Substitutions in a minibinder against a putative Pif1 helicase

The binder covered a surface of strands and connecting loops on the putative DNA helicase Pif1, a P-loop nucleoside triphosphate hydrolase from Medicago truncatula. All structures and changes in binding were computed, and none was measured in the lab.

Target sequence: MLDMVPGEEKVYLSYDSPDERNVRGDAMDDVHTPEFLNTIVASGLPNHKLRLKEGVPVMLLRNLDTKNGLCNGTRLIITRMGRYVLEGKVISESNVGDRVFIPRLSLSPSDVRIPFKFQRKQFSLAV

Starting binder (86 residues): SRIKELREALKKFFDKVAHGENPEDYEEVGNELLKENDGTDLEIIMEVLTEFATEFMKRLSDSQGDKFFDALEVLLDRADFKEEED

This is the structural model for those sequences.
């Protein structure tokens, strides 16, 4: 799907780290390496490797600004890609056409099937 | 109240962006904002920033919006640099 969209692709690798509240001893750092955390997939958690192009439709995975229509499930077209910020145009519901900025945020998954806490710094988007 | 103070600081930053010609015009204001809010959870800063950036975008021309994008990138680059200084 993404390969069919013209333009230059950007790849965003997440920054994953264990939450300090989970780690009380030195041995835990050996288990919860970034390489291990990068493999974790969970509902509502953005992928470690996020591939984007301008013009690509995406969907928000969390509420960022519900007062201005940036909610979980909001759909956007990507219009500009920075190192820390994406620009999008809303394509769903009452805010169609709004120009919005999406910052890169640290997220902690709430999935109970993940028995430890970690942080993933990534755009909360799905392609 | 820290969230209220952060909102006020962000308003000042974005007002400076709206009146400035170049990213350098507001770089120092952004640095002061981050210094004054040292110790505030970065996620909270980013959530508040997203809210105000979206609100201001509705009132801006396309060229002013480009300035806001650049300003956000500078501000976030500074915030990220502070996090990497362990």
């Amino acid at each position: 799907m993404l390969d069919m969209v013209p333009g230059e692709e950007k790849v965003y690798l997440s920054y994953d780290s264990p939450d300090e509240r989970n780690v009380r001893g030195d041995a835990m750092d050996d288990v919860h390496t970034p390489e291990f955390l990068n493999t974790i997939v969970a509902s509502g958690l953005p992928n470690h490797k996020l591939r984007l192009k301008e013009g690509v439709p995406v969907m928000l995975l969390r509420n960022l600004d519900t007062k201005n229509g940036l909610c979980n499930g909001t759909r956007l077209i990507i219009t500009r890609m920075g190192r820390y910020v994406l620009e999008g145009k809303v394509i769903s519901e009452s805010n169609v056409g709004d120009r919005v900025f999406i910052p890169r945020l640290s997220l902690s998954p709430s999935d109970v099937r993940i028995p430890f806490k970690f942080q993933r710094k990534q755009f909360s988007l799905a392609v | 109240s820290r969230i209220k103070e952060l909102r006020e600081a962000l308003k000042k930053f974005f007002d400076k962006v709206a009146h400035g010609e170049n990213p350098e015009d507001y770089e120092e204001v952004g640095n002061e904002l981050l210094k004054e809010n040292d110790g505030t959870d970065l996620e909270i800063i980013m959530e508040v920033l997203t809210e105000f950036a979206t609100e201001f975008m509705k009132r801006l021309s396309d060229s002013q919006g480009d300035k806001f994008f650049d300003a956000l990138e500078v501000l976030l680059d500074r915030a990220d640099f502070k996090e990497e200084e362990d």

On the target, V85, F101 and P103 formed a nonpolar patch, bordered by the G82–Y84 loop and the charged R80, E87, D98 and R99. The binder met this surface with helix 3 (contacts from M46 to K58) and helix 4 (D62 to D80). Each design added substitutions to the reference, the best binder up to that point.

Design 1. In comparison to the reference, the binder carrying E43→R + L72→M + D77→T showed a predicted loss of affinity. R43 rested against target S106, but M72 kept only target V85, where leucine had also reached F101. T77 lacked the aspartate's hydrogen bond to target Y84. Either loss could have contributed, and the reference was retained.

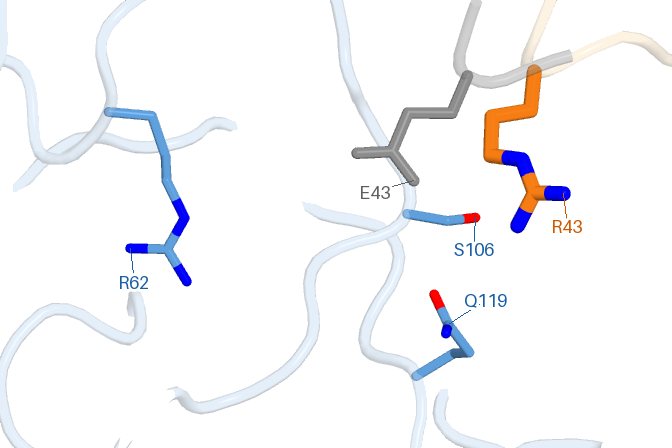
E43→R near target R62, S106 and Q119, with the old side chain gray, the new one orange and target residues blue. Each close-up shows one of several predicted models, with close polar atoms joined by dashes; only those that persist from model to model count as bonds in the text.

Design 2. K58→P + D62→P + F69→Y seemed inconsequential for predicted binding and was not kept. The prolines gave up salt bridges to target D98 and R99 and a hydrogen bond to N68. Y69 preserved most of the aromatic packing and added hydrogen bonds to the backbone of target G82 and V85, perhaps offsetting those losses.

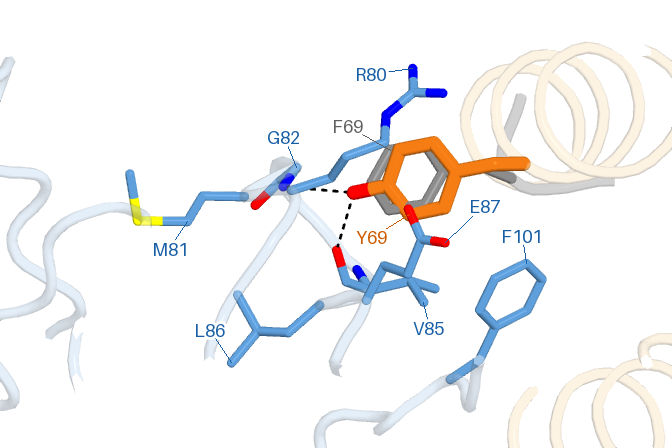
F69→Y among target R80, G82, V85, E87 and F101.

Design 3. With E51→Y + F69→D + D77→N, the binder was predicted to rank far below the reference. The model could not place it reliably. F69 had lain against target V85, E87 and F101, where an aspartate would plausibly remove nonpolar packing and put like charges together.

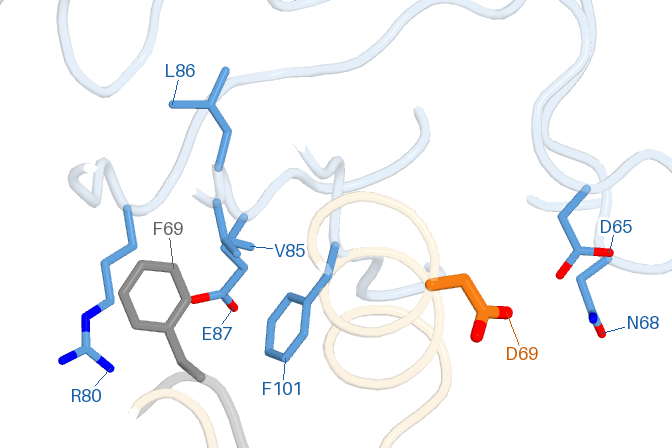
F69→D, overlaid on the earlier pose, near target V85, E87 and F101.

Design 4. According to the model, T50→I + T54→N + M57→I likely enhanced binding, and this became the reference. T50 had touched only target P103, whereas the larger, nonpolar I50 also reached V85 and F101. N54 added a hydrogen bond to the backbone of target F101, and I57 kept the methionine's contacts with R99 and F101. Fuller coverage of the patch and the new bond were both plausible causes.

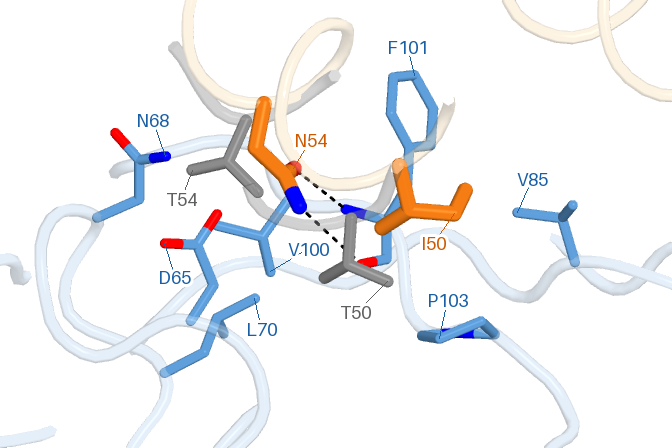
T54→N and T50→I near target V85, V100, F101 and P103.

Design 5. The binder carrying R59→Q + E73→K showed a computed gain in affinity and replaced the reference. Position 59 stayed off the interface. K73 touched only target G82, giving up the glutamate's hydrogen bonds to the backbone of R83, Y84 and V85. Elsewhere, binder G65 gained a backbone hydrogen bond to target R99, and L76 reached target V85. These mixed changes did not clearly explain the gain.

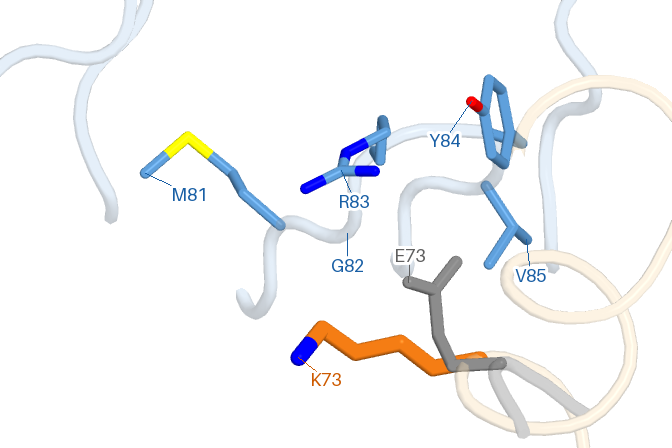
E73→K beside target G82, R83, Y84 and V85.

Design 6. D66→K + K73→D appeared unfavorable to predicted binding and was discarded. K66 lay against target R80 without the aspartate's salt bridge to R99. D73 restored hydrogen bonds to the backbone of target R83–V85, while binder E43 lost contacts with target L105 and S106. The added bonds at the loop did not bring a net benefit.

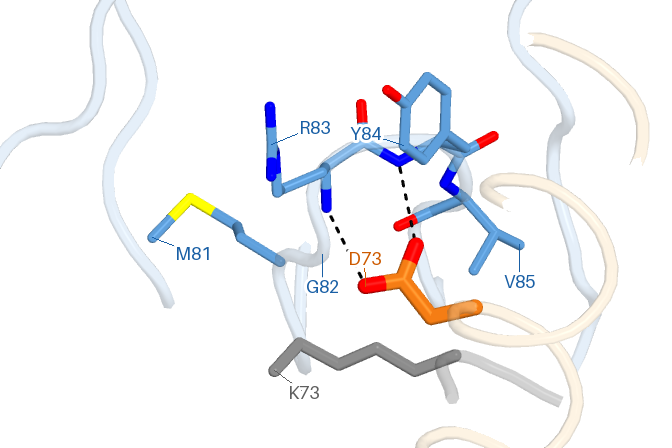
K73→D beside target G82, R83, Y84 and V85.

Design 7. With E43→V + E51→K + D77→W, the modelled binder ranked below the reference. K51 and W77 made contact with target D65 and R83, respectively. However, E43 had packed against target L105 and S106 and hydrogen-bonded to S106, and the short, nonpolar valine did neither, which may have accounted for the decline.

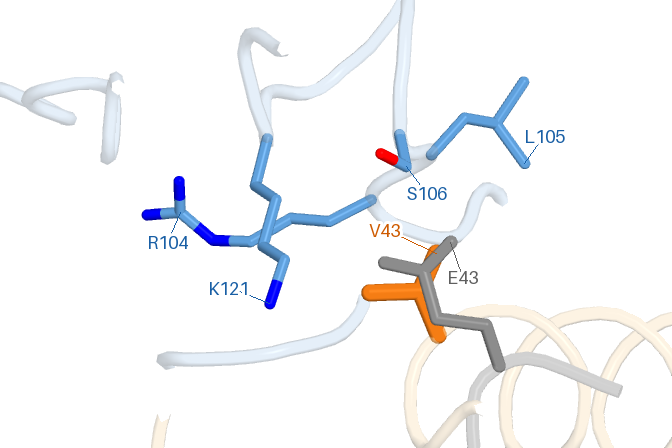
E43→V near target L105 and S106.

Design 8. The model indicated that D62→A + G65→F likely diminished binding. F65 gained contacts with target E87, R99 and F101, but both positions lost their backbone hydrogen bonds to R99. Binder I57 also stopped packing against that arginine, suggesting that the bulky ring disturbed the local fit.

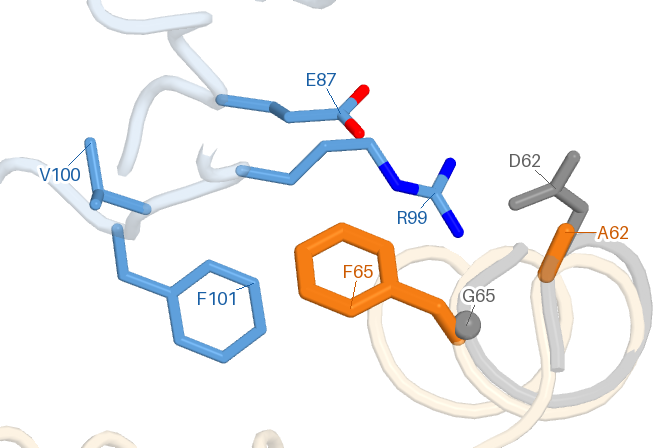
G65→F and D62→A near target E87, R99 and F101.

Design 9. Relative to the reference, E24→S + L72→I gave a predicted gain in affinity, and both substitutions were carried forward. Position 24, in helix 2, stayed clear of the target. L72 had by then touched only target F101, whereas I72 reached V85 as well, so its branched shape may have suited the patch better. Binder K58 and D80 also formed salt bridges to target D98 and R83, respectively.

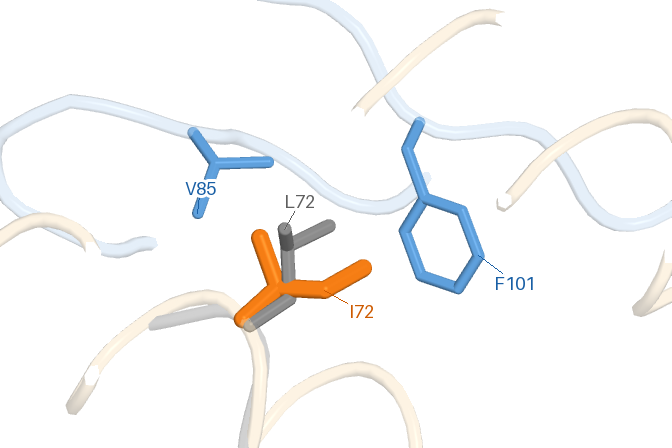
L72→I against target V85 and F101.

Design 10. I50→N + D80→L seemed strongly unfavorable to binding in the model. N50 kept target P103 but lost F101. L80 still touched target Y84, but lacked the aspartate's hydrogen bond to it and its salt bridge to R83. The design had put a polar group on the nonpolar patch and a nonpolar group at the polar rim, and either could have been costly.

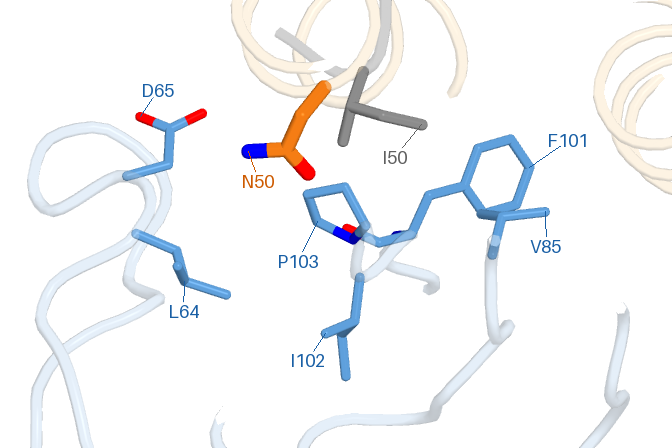
I50→N near target V85, F101 and P103.

Design 11. With E43→I + N54→Y + L76→M, the predicted rank fell far below the reference. I43 lost the hydrogen bonds to target S106, and M76 kept target Y84 but not V85. Y54 bonded to target N68 and D98 in place of the F101 backbone. Contacts on the periphery apparently could not make up for these losses.

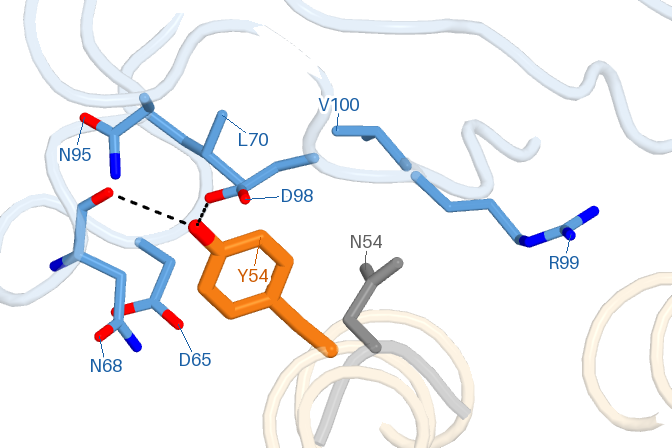
N54→Y near target N68, L70, D98 and V100.

Design 12. According to the model, D66→A + F69→V likely diminished binding greatly, and the binder shifted on the target. A66 lost the bonds to target R80 and R99. V69 kept target R80, V85 and F101 but no longer reached M81, L86 or E87, suggesting that valine was too small for this site.

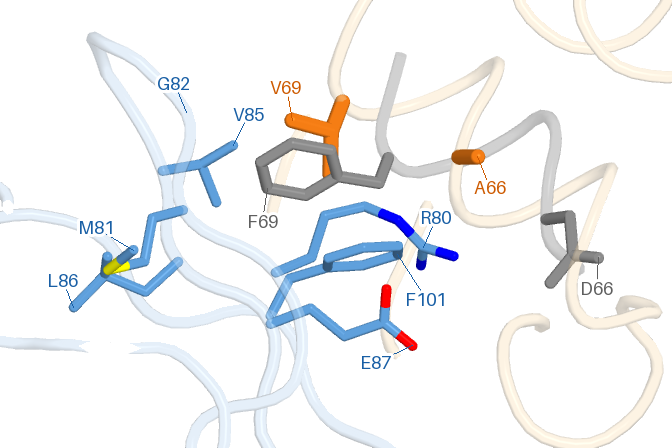
F69→V and D66→A near target R80, M81, V85, L86, E87 and F101.

Design 13. The binder carrying I57→K + I72→Y + D77→A showed a large predicted loss of affinity, with no dependable placement. Both isoleucines had packed against target F101. A charge beside target R99 or a bulky ring between V85 and F101 could have disrupted that packing.

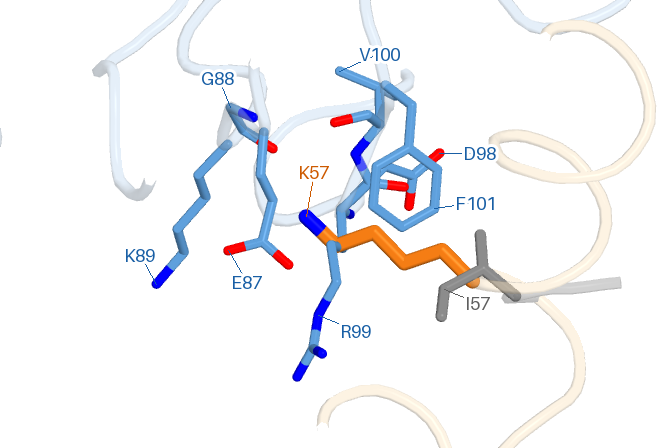
I57→K, overlaid on the earlier pose, near target R99, V100 and F101.

Design 14. F69→L + D70→G appeared highly unfavorable to predicted binding and left the pose uncertain. D70 had only grazed target R80, while F69 had filled a broad site between target R80 and F101. Leucine may not have matched the flat ring, and glycine may have weakened helix 4.

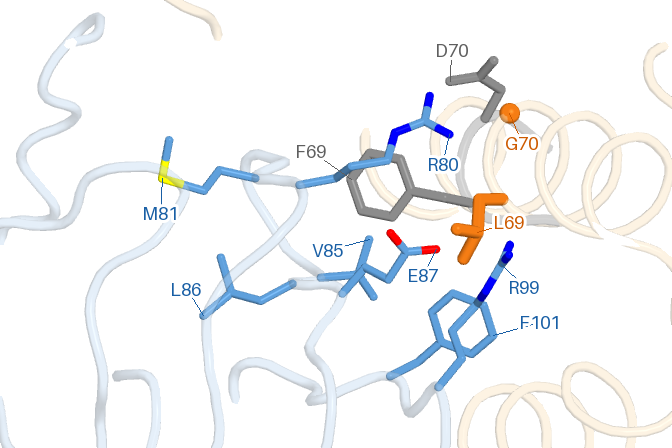
F69→L and D70→G, overlaid on the earlier pose, near target R80, V85 and F101.

Design 15. With D62→E + I72→K + K73→R, the binder was expected to rank far below the reference, and no reliable complex emerged. D62 had bonded to target R99 and K73 had touched G82. The likeliest problem was K72, which placed a charge where isoleucine had covered target V85 and F101.

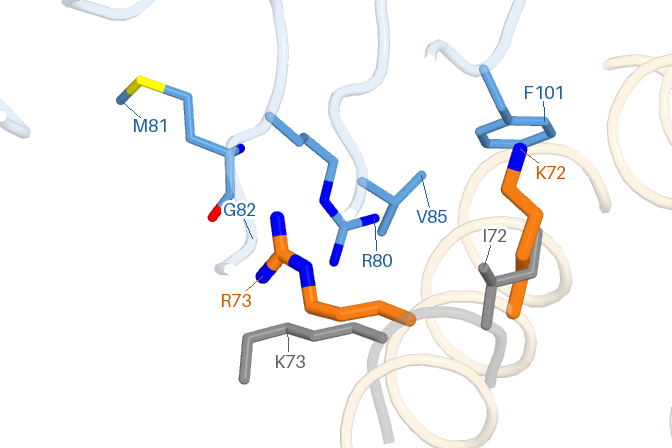
K73→R and I72→K, overlaid on the earlier pose, near target G82, V85 and F101.

Design 16. The model indicated that A53→N + I57→F + F69→Y likely reduced binding sharply. N53 bonded to the backbone of target F101, but F57 lost target R99 and binder I50 lost F101. Y69 bonded to the backbone of target G82 while losing M81 and L86. Since design 2 had tolerated Y69, crowding by the larger side chains at 53 and 57 was a plausible cause.

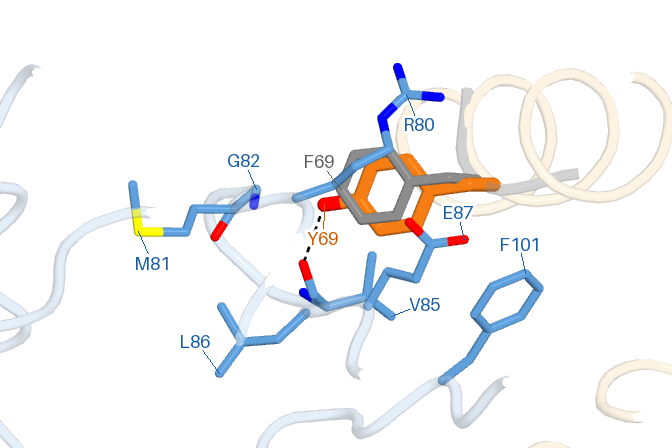
F69→Y among target R80, G82, V85, E87 and F101.

Design 17. Compared with the reference, K58→N + D66→K + D77→E showed a predicted gain in affinity and was adopted. N58 traded a salt bridge to target D98 for a hydrogen bond to the R99 backbone, and binder I57 gained a backbone bond to R99 too. K66 lost the aspartate's bonds but lay against target R80. The longer E77 packed against target R83 and Y84, which D77 had only brushed. K66 had also appeared in design 6, so its own contribution remained unclear.

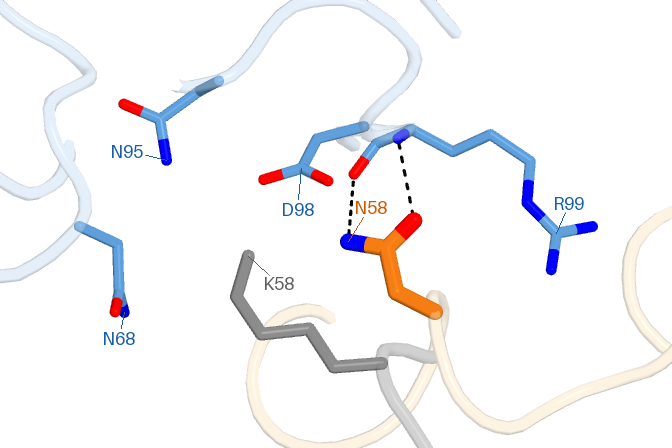
K58→N near target N68, D98 and R99.

Design 18. D62→E + K73→D seemed unfavorable to computed binding and was not kept. E62 lost the salt bridge to target R99 despite keeping its charge. D73 again bonded to the backbone of target R83 and Y84, but binder L76 lost target V85 and E77 lost R83. As in design 6, extra bonds from position 73 came with contacts lost elsewhere.

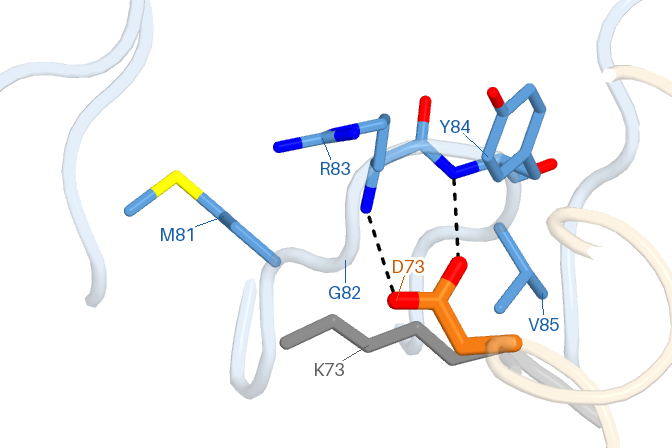
K73→D beside target G82, R83, Y84 and V85.

Design 19. With N58→S + K73→R + E77→H, the binder was predicted to rank far below the reference and took a different pose. S58 left target D98 and R99 for Y84. R73 and H77 left the target's G82–Y84 loop for a salt bridge to D65 and a hydrogen bond to N68, respectively. The rearrangement prevented attribution to any one substitution.

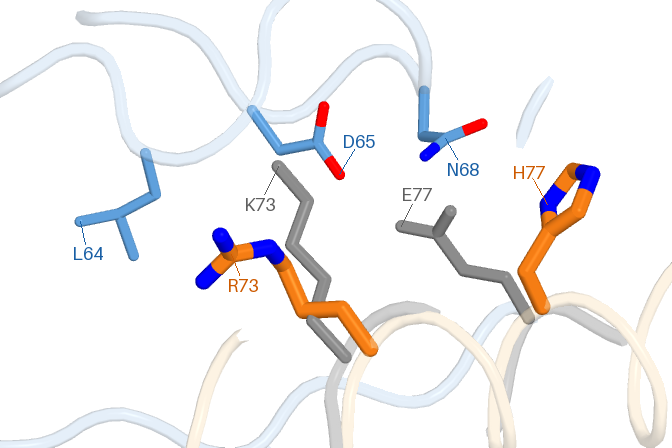
K73→R and E77→H near target L64, D65 and N68, with the old binder overlaid on the new pose.

Design 17 was the best overall, combining the substitutions of designs 4, 5, 9 and 17. It had a confidently modelled interface and was predicted to bind far better than the starting binder.

Final binder: SRIKELREALKKFFDKVAHGENPSDYEEVGNELLKENDGTDLEIIMEVLIEFANEFINQLSDSQGKKFFDAIKVLLERADFKEEED

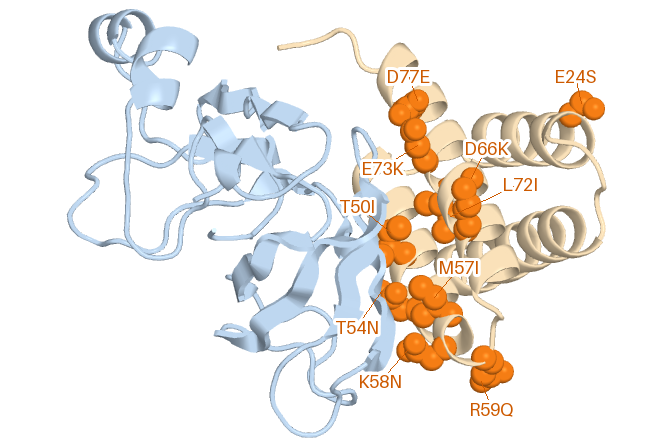
The final complex, with the target pale blue, the binder pale orange and side chains that differ from the start as orange spheres.

Although no substitution was tested alone, the predictions favored close nonpolar packing around target V85 and F101. This came from isoleucines at binder positions 50, 57 and 72, a small alanine at 53, leucine at 76 and an aromatic ring at 69, where phenylalanine was retained and tyrosine was tolerated once. Around this core, they favored asparagines at 54 and 58 bonding to the backbone of target F101 and R99. At the rim, the preferred binder had E43 bonding to target S106, D62 paired with R99, K73 beside G82, and E77 and D80 against Y84.

The predictions argued against charged side chains at binder positions 57, 69 and 72, a polar one at 50, smaller residues at 69, and added bulk at 53, 54, 57, 65 or 72. Designs that replaced E43 or put aspartate or arginine at 73 also ranked lower. New hydrogen bonds generally did not compensate for lost coverage of the nonpolar patch.